# Side-chain substitutions in a minibinder against a DUF6876 protein

The target was a bacterial DUF6876 domain-containing protein.

Target sequence: MTDQQTQSLNGNQRNKLREQDLANFYGTEVWYRHPAFRTYLYTEGVQYVAEHGEAYWLLDKIFACHASVPKLSGEDFCSWELNKNAEGHGARLICTDGNYNELYSESILYTDFPLTSIKFYCVNNVLLLPTEY

Starting binder sequence: SYNRYMNILAYGNVGFGYPYKYYKENDPPGEFDYKAFVEGFDKGLKKTVEKAKKNPEKKKYLKKLLKIEIKEAPPEIRKLLEKALKELN

Structure prediction before any mutation:
């Protein structure tokens, strides 16, 4: 049994994602490969967000954007941010480059993602938390 | 583009229907796996429909999303979207 399996059984599977949980990830020892967008990997921290925030759709969306949006092709560093709207159930998904220039943005019409906002970096085809960079 | 179909799954807050597993470093990188995409999307779409049936407001809006995406979808994806739309009626 791996440490990750044991940790999941003891608490993480039953706990909703909290913002303080993100600080527990400052690097990764394992990587996960997306099953269809196989160019892309994600870290232990990102996997935790996807699992405990029920946010695998967000990973799918980000990787689909990288696979299909021309402005994202060839970018070595992207910053992704999901910000829930102040009112209603919607959110904005925004991708910027390393100089805060917007490369892509889109309205997400409905989400029950548990945090008001979340940020990822996509660096050389690896999606990671800022604390893991 | 595949990005557009992910908006349907995003509305359901549901990912692909694959179990997400650890991949070792020696798992070779690959290009886009269309077969895996179609299968994963189908499973995610079925879950999205199942959730939407329980909520009339979500059902109404999901039908709107499906109608929009059907218009430009390639044949394999269009078939899945049309089946989902019929299940919502």
């Amino acid at each position: 049994m791996t440490d990750q399996q044991t940790q999941s059984l003891n608490g993480n599977q039953r706990n909703k994602l909290r913002e303080q949980d993100l600080a527990n990830f400052y690097g990764t020892e394992v990587w996960y490969r997306h099953p269809a967008f196989r160019t892309y990997l994600y870290t232990e921290g990102v996997q935790y967000v996807a699992e405990h925030g029920e946010a695998y759709w967000l990973l799918d969306k980000i990787f689909a954007c990288h696979a299909s949006v021309p402005k994202l092709s060839g970018e070595d560093f992207c910053s992704w941010e999901l910000n829930k709207n102040a009112e209603g159930h919607g959110a904005r998904l925004i991708c910027t480059d390393g100089n805060y220039n917007e490369l892509y943005s889109e309205s997400i019409l409905y989400t029950d993602f548990p945090l008001t906002s979340i940020k990822f970096y996509c660096v050389n085809n690896v999606l990671l938390l800022p604390t893991e960079y | 583009s595949y990005n557009r179909y992910m908006n349907i799954l995003a509305y359901g807050n549901v990912g692909f229907g694959y179990p997400y597993k650890y991949y070792k470093e020696n798992d070779p990188p690959g290009e886009f796996d269309y077969k895996a995409f179609v299968e994963g999307f189908d499973k995610g779409l079925k879950k999205t429909v199942e959730k939407a049936k329980k909520n009339p407001e979500k059902k109404k809006y999901l039908k709107k999303l499906l109608k929009i995406e059907i218009k430009e979808a390639p044949p394999e994806i269009r078939k899945l979207l049309e089946k989902a739309l019929k299940e919502l009626n």

All structures and binding outcomes described here were computed, not measured.

## 1. N3H, A10F and F32E

The N3H/A10F/F32E variant was built from the starting design, the initial template, and was predicted to be much the weaker binder. Binder Phe32 had rested against target Ala36 and Phe37, whereas glutamate, a poor match for nonpolar surfaces, found no lasting partner. Binder His3 exchanged hydrogen bonds with target Lys61 and Tyr104 for a bond to Ser68, while binder Phe10 still met target Trp57. The lost nonpolar contact was a plausible cause, though not an isolated one.

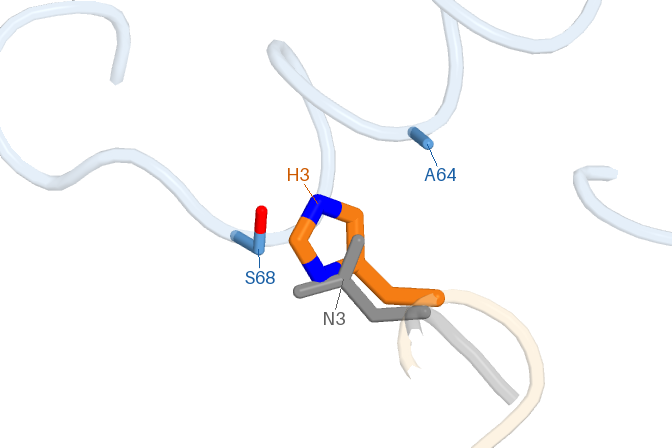
N3H beside target Ala64 and Ser68, with the old binder laid onto the new pose, the old side chain gray, the new one orange and target residues blue. Throughout, dashed lines are the polar contacts of just the one model drawn; a bond that most other predictions lack is treated as absent in the text.

## 2. Y23V, D27E and D33L

What Y23V/D27E/D33L did to predicted binding was reduce it. Binder Val23 and Leu33 preserved the main-chain hydrogen bonds to target Trp31 and Ala36. Binder Asp27, however, had formed salt bridges with target Arg33 and Arg38, and glutamate only grazed Arg33. Conserving the charge was apparently insufficient to conserve the interaction.

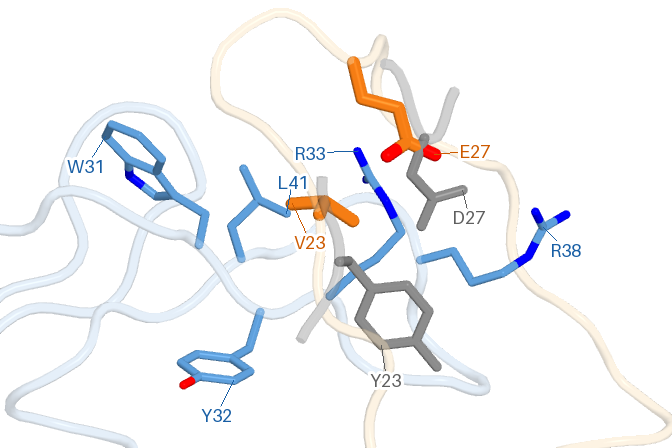
Y23V and D27E with target Trp31, Tyr32, Arg33, Arg38 and Leu41.

## 3. N3S and Y22P

N3S/Y22P was flagged in the predictions as probably tighter than the template. Binder Ser3 gave up asparagine's side-chain hydrogen bonds but retained the backbone bond to target Lys61 and the fit against Ala64 and Cys65. Binder Pro22 covered target Val30 and Tyr32 as tyrosine had, and its ring may have stiffened the loop. Binder Val14 also gained a main-chain bond to target Trp57. Both substitutions entered the template.

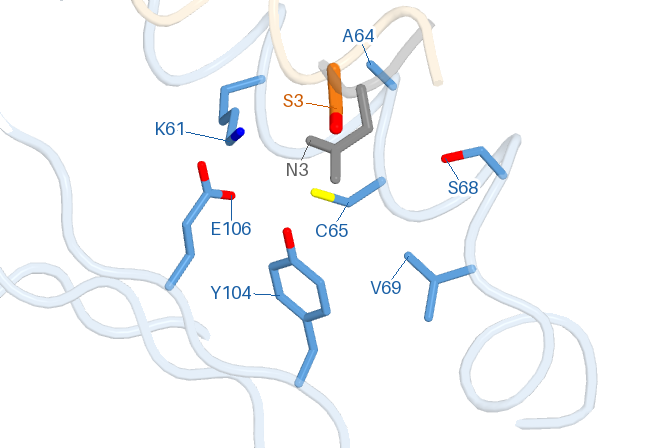
N3S among target Lys61, Ala64, Cys65 and Tyr104.

## 4. M6Y and Y20E

Under M6Y/Y20E, the computed affinity moved sharply downward. Binder Tyr20 had lain against target Pro35, Tyr42 and Tyr56 and hydrogen-bonded to Asp60. Glutamate held none of these contacts, perhaps because that aspartate repelled it. Binder Tyr6 reached additional surface on target Phe37 and Ala64, and binder Tyr18 took up target Tyr56 and Asp60, but these gains evidently did not compensate.

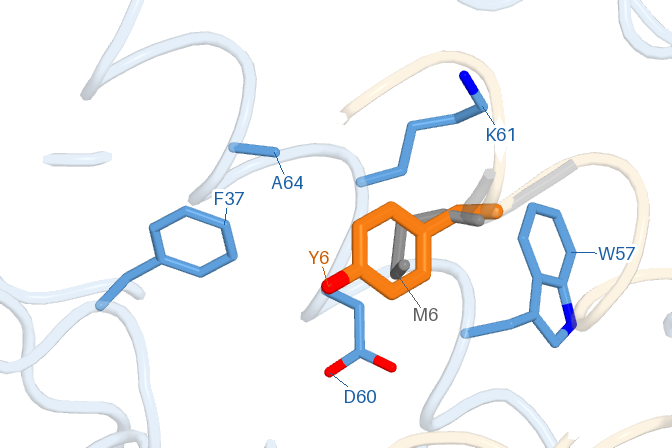
M6Y with target Phe37, Trp57, Asp60, Lys61 and Ala64.

## 5. S3L, P22T and K58M

Built from the same template, the S3L/P22T/K58M variant was modelled as the weaker binder. Binder Leu3 lacked the backbone hydrogen bond to target Lys61, and binder Thr22 no longer reached target Val30. Replacing binder Lys58 with neutral methionine removed both a salt bridge to target Asp112 and contact with Tyr110. Any of these losses could have contributed.

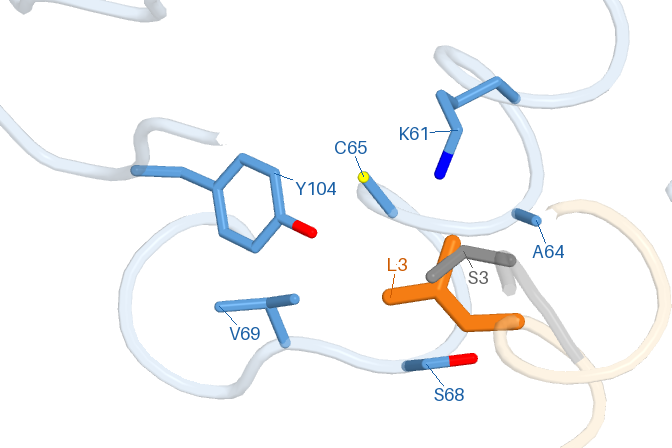
S3L beside target Lys61, Ala64, Cys65 and Ser68.

## 6. Y20V and D27S

The effect of Y20V/D27S was to reduce predicted binding. Binder Val20, short and without a hydroxyl, touched target Tyr32 in place of Pro35, Tyr42, Tyr56 and Asp60. Binder Ser27 kept the backbone bond to target Arg33 but could not sustain the salt bridge to Arg38. Both substitutions thus removed polar interactions, a likely source of the decline.

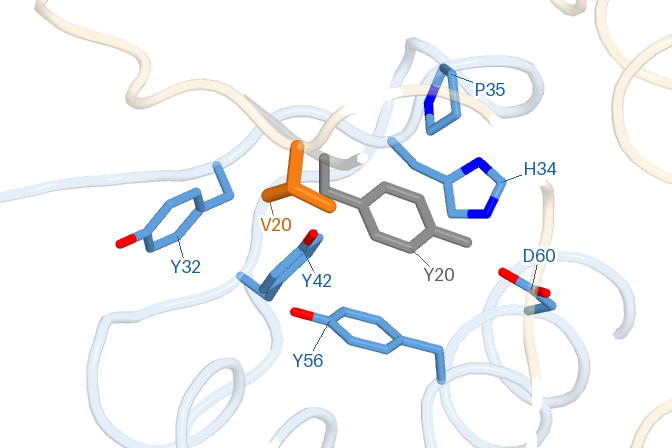
Y20V with target Tyr32, Pro35, Tyr42, Tyr56 and Asp60.

## 7. E31A and F32I

The predictions flagged E31A/F32I as probably far looser than the template. Binder position 31 only brushed the target before and after. Binder Ile32 kept target Phe37 and reached Ala67 but lost Ala36, while binder Gly30 lost a main-chain bond to target Arg38. This suggested that a branched aliphatic group could not replace the flat ring, although an effect of E31A was not excluded.

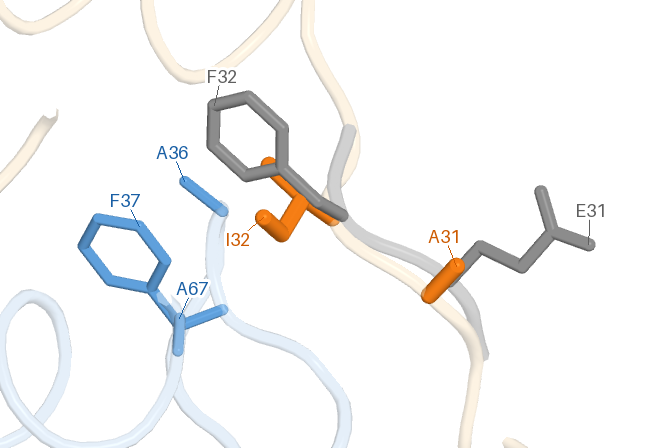
F32I and E31A with target Ala36, Phe37 and Ala67.

## 8. Y11I and Y20H

Under Y11I/Y20H, the expected affinity moved upward. Binder Ile11 maintained contact with target Tyr110. Binder His20 stayed against target Pro35 and Tyr42, hydrogen-bonding to Tyr42 instead of Asp60. In the binder's third helix, Tyr61 and Leu65 settled onto target Leu109, so part of the benefit may have been indirect. This variant became the template.

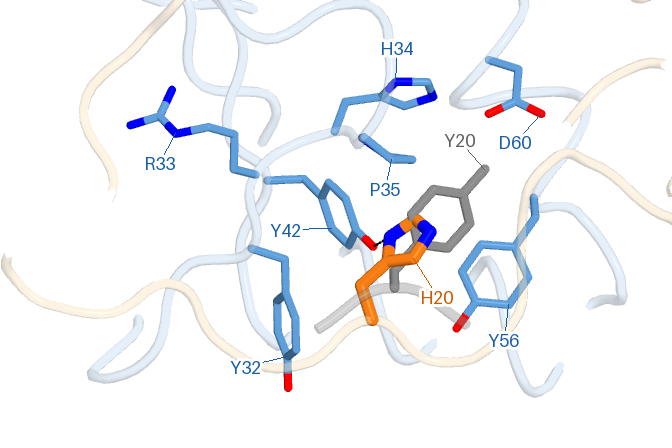
Y20H among target Pro35, Tyr42, Tyr56 and Asp60.

## 9. G15Q and G17M

The G15Q/G17M variant was predicted to be a much weaker binder than its template. Neither loop glycine had engaged the target appreciably, whereas binder Gln15 met target Tyr56 and binder Met17 met target Pro35 and Ala36. These added contacts did not explain the result. Glycine permits backbone angles that strain other residues, and the loop may have depended on that freedom.

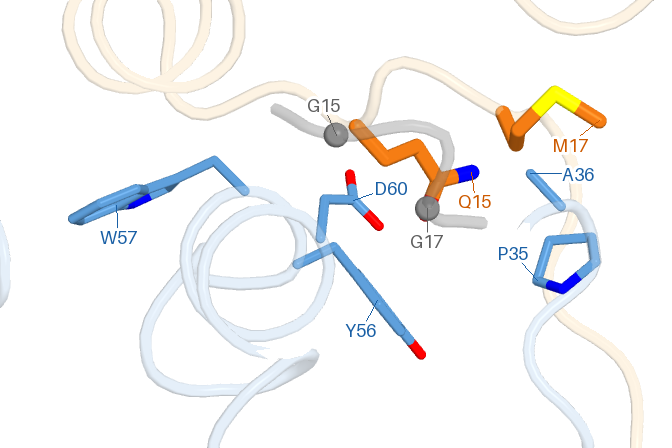
G15Q and G17M with target Pro35, Ala36, Tyr56, Trp57 and Asp60.

## 10. F16L, Y23I and P29D

What F16L/Y23I/P29D did to modelled binding was improve it. Binder Leu16 relinquished target His34 and Ala36 but kept its backbone bond to Asp60. Binder Ile23 retained main-chain pairing with target Trp31 and lay along Tyr32 and Arg33, possibly helped by the preference of β-branched residues for an extended backbone.

Binder Asp29 only skirted target Arg33 and Arg38, although its charge complemented theirs. Binder Tyr18 took over from His20 the contacts with target Pro35 and Tyr42. All three substitutions were carried forward.

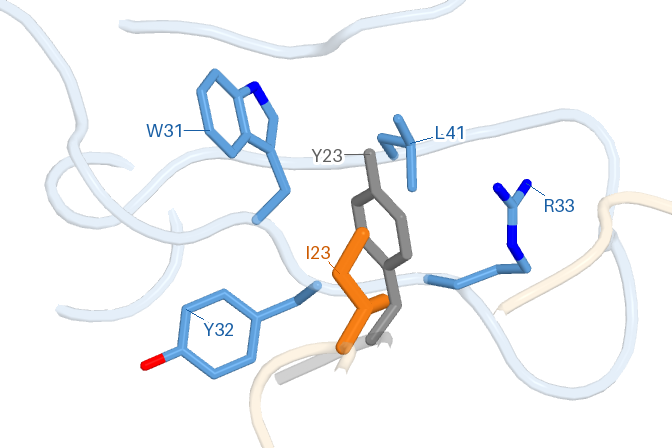
Y23I beside target Trp31, Tyr32, Arg33 and Leu41.

## 11. S3Y, V14F and F37W

S3Y/V14F/F37W was flagged by computation as probably far looser than the template. The binder adopted a different pose, in which its Tyr3 had lost serine's hold on target Lys61 and Ala64 and its Phe14 lay on target Leu109. Binder Trp37 left target Phe37 for His34 and Asp60, while still touching Ala36. The original arrangement presumably could not accommodate the combined bulk.

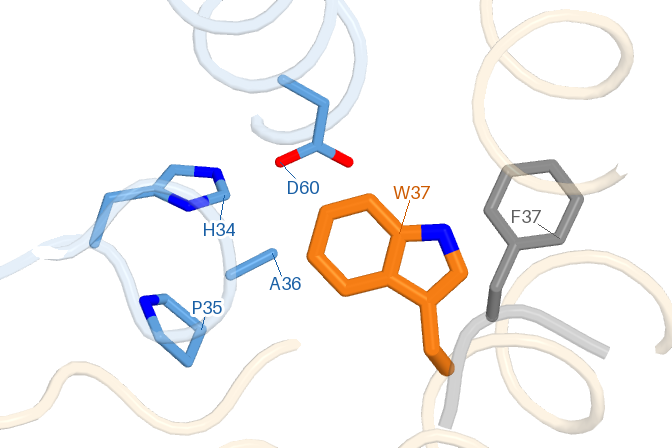
F37W with target His34, Pro35, Ala36 and Asp60, the old binder laid onto the new pose.

## 12. A10L and L16K

Under A10L/L16K, the predicted affinity fell steeply. Binder Lys16 might have paired with target Asp60, but instead lost the backbone bond and packing that leucine had made there. Binder Leu10 remained on target Trp57 and extended to Ile108. Either the lost loop anchor or crowding at binder position 10 could have been responsible.

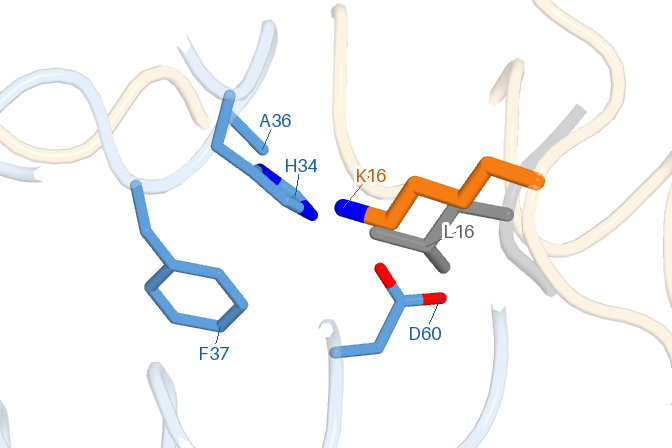
L16K with target His34, Ala36, Phe37 and Asp60.

## 13. Y61M and L65W

The Y61M/L65W variant was computed to be neither appreciably stronger nor weaker than the template, which was retained. Binder Met61 kept target Tyr110 but released Leu109, against which binder Trp65 rested as leucine had. Binder Ile11 lost contact with target Tyr110. This face of the third helix appeared tolerant of different hydrophobic shapes.

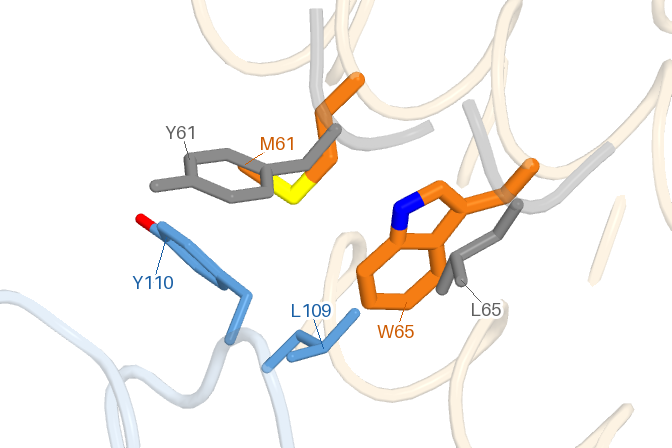
Y61M and L65W beside target Leu109 and Tyr110.

## 14. N7L, Y18F and F32V

The effect of N7L/Y18F/F32V on predicted binding was a large reduction. Binder Leu7 could not reproduce asparagine's hydrogen bonds to target Lys61 and Glu106, and binder Phe18 lacked the hydroxyl that had bonded to target Tyr42. Binder Val32 held target Phe37 but not Ala36. That loss echoed the earlier isoleucine variant, though its cost could not be separated from the others.

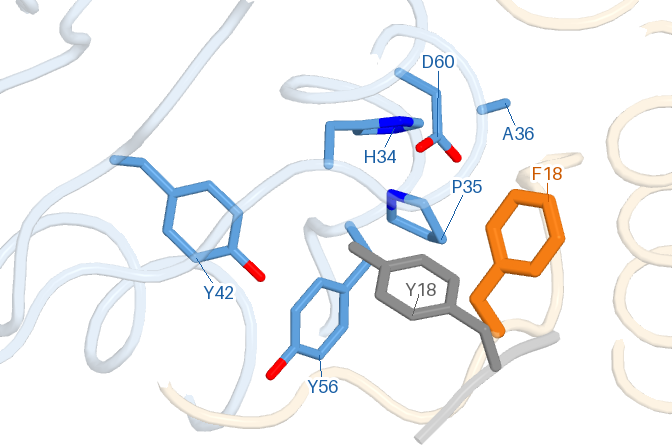
Y18F among target His34, Pro35, Ala36 and Tyr42.

## 15. G15L and D27G

The predictions marked G15L/D27G as probably much looser than the template. Binder Gly27 forfeited both the salt bridge and the backbone bond to target Arg33. Binder Leu15 gained contact with target Tyr56, as glutamine had, while binder Phe32 slipped off target Ala36. Loop strain may have compounded the loss of the charge pair.

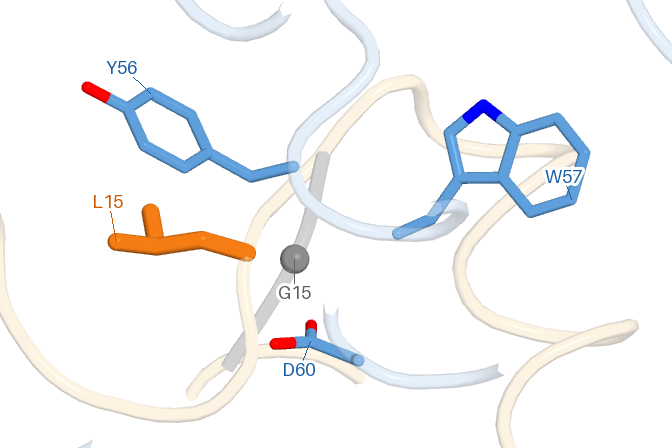
G15L with target Tyr56, Trp57 and Asp60.

## 16. M6W and N7M

Under M6W/N7M, the modelled affinity moved downward. Binder Trp6 spread onto target Phe37 and Ala64. Binder Met7 touched target Glu106 and Ile108, but without asparagine's hydrogen bonds, and binder Ser3 disengaged from target Lys61 and Ala64. Extra nonpolar contact seemed a poor exchange for polar partners to the target's charged groups.

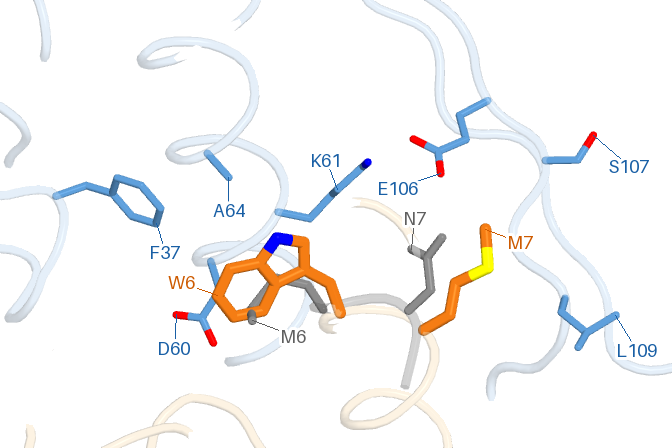
M6W and N7M with target Phe37, Asp60, Lys61, Ala64 and Glu106.

## 17. G15M, Y18F and H20I

Built from the template, the G15M/Y18F/H20I variant was predicted to be by far the weaker binder. Binder Met15 met target Tyr56, and binder Ile20 added target Tyr32. Binder Phe18 lost the hydrogen bond to target Tyr42, which isoleucine, unlike histidine, could not take over. The missing bond and the replaced glycine were both credible causes.

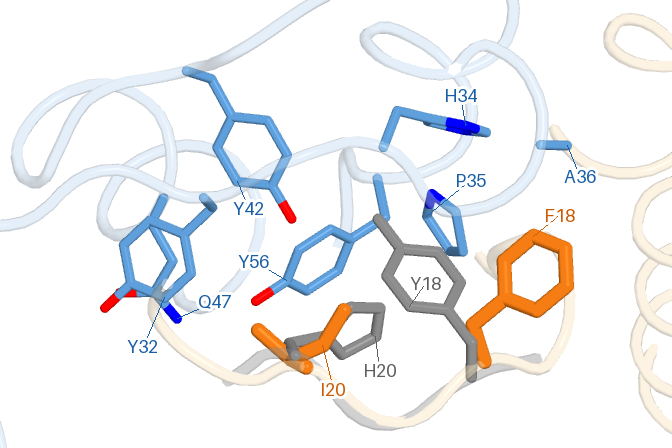
H20I and Y18F among target Tyr32, Pro35, Ala36, Tyr42 and Tyr56.

## 18. M6Y and H20Q

What M6Y/H20Q did to computed binding was reduce it. Binder Gln20 left target Tyr56 for Pro35 and bonded to Tyr42, but binder Tyr18 lost its own bond there. Binder Tyr6 again added target Phe37 and Ala64, while binder Phe37 lost target Ala36. Contacts were largely redistributed and offered no clear explanation.

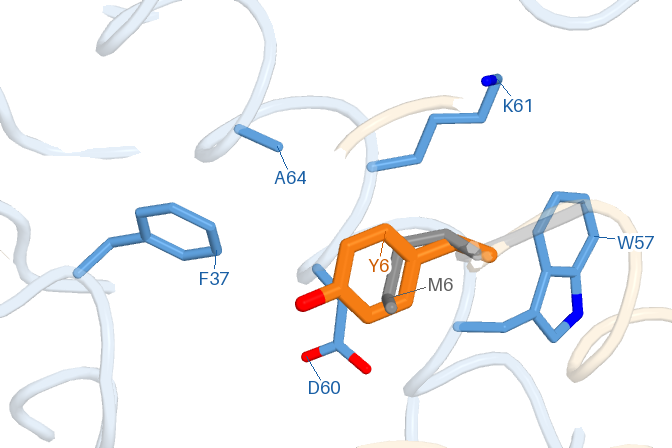
M6Y beside target Phe37, Trp57, Asp60, Lys61 and Ala64.

## 19. Y18I and K58Y

Y18I/K58Y was flagged in the predictions as probably looser than the template. Binder Ile18 stayed on target Pro35, and binder His20 resumed the hydrogen bond to target Tyr42. Binder Tyr58 preserved contact with target Tyr110 but not the salt bridge to Asp112. That loss may have mattered, as may the loss of backbone bonds from binder Pro28 to target Arg33 and Arg38.

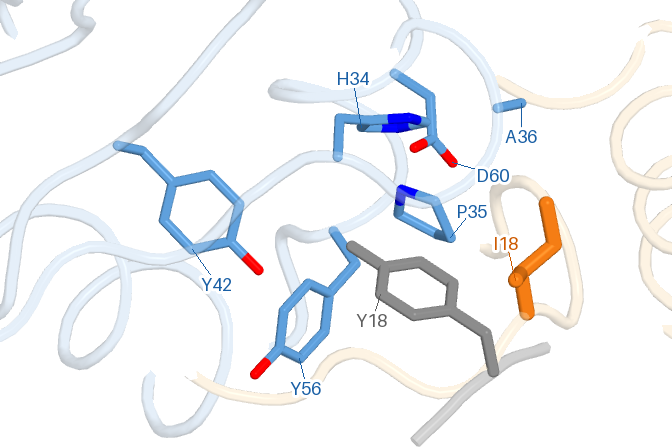
Y18I with target His34, Pro35, Ala36 and Tyr42.

## The resulting design and the target's preferences

The best design overall was variant 10, which carried N3S, Y11I, F16L, Y20H, Y22P, Y23I and P29D and was predicted to bind far better than the starting design.

Final binder sequence: SYSRYMNILAIGNVGLGYPHKPIKENDPDGEFDYKAFVEGFDKGLKKTVEKAKKNPEKKKYLKKLLKIEIKEAPPEIRKLLEKALKELN

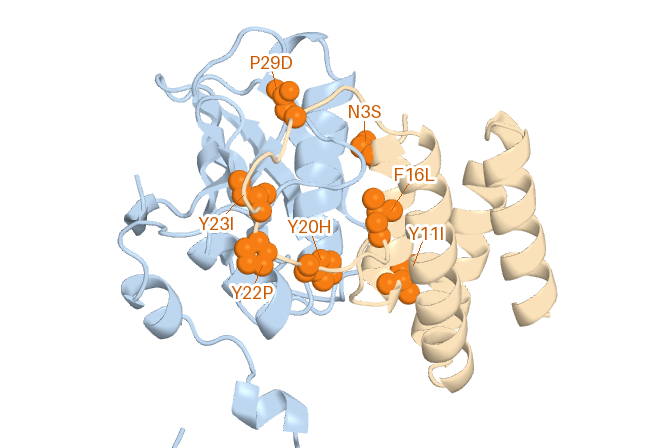
The whole final complex, with the target pale blue, the binder pale orange and side chains that differ from the start shown as orange spheres.

Because substitutions always came in groups, the preferences at single positions remained inferences. In the binder's first helix, the predictions favored a small Ser3 against target Lys61 and Ala64, a flexible Met6 over target Asp60 and Lys61, a hydrogen-bonding Asn7 between target Lys61 and Glu106, and a compact Ala10 on target Trp57.

In the binder's long loop, they favored glycine at 15 and possibly 17, a nonpolar residue at 16 with its backbone bonded to target Asp60, and polar rings at 18 and 20 near target Pro35, Tyr42 and Tyr56. Binder Pro22 and Ile23 suited the target stretch from Val30 to Arg33. Binder Asp27 supplied the charge for the target's arginines, and binder Phe32 the ring for target Ala36 and Phe37. Main-chain bonds from binder positions 23, 30 and 33 fastened this segment. In the third helix, binder Lys58 was preferred opposite target Asp112, while binder positions 61 and 65 accepted other hydrophobic residues.

The predictions disfavored variants that enlarged binder positions 3, 6, 10 or 15, put lysine at 16 or glutamate at 20, or replaced the binder's Asn7, Tyr18, Asp27, Phe32 or Lys58. Overall, they favored close-fitting side chains that preserved backbone pairing and charge complementarity over added bulk.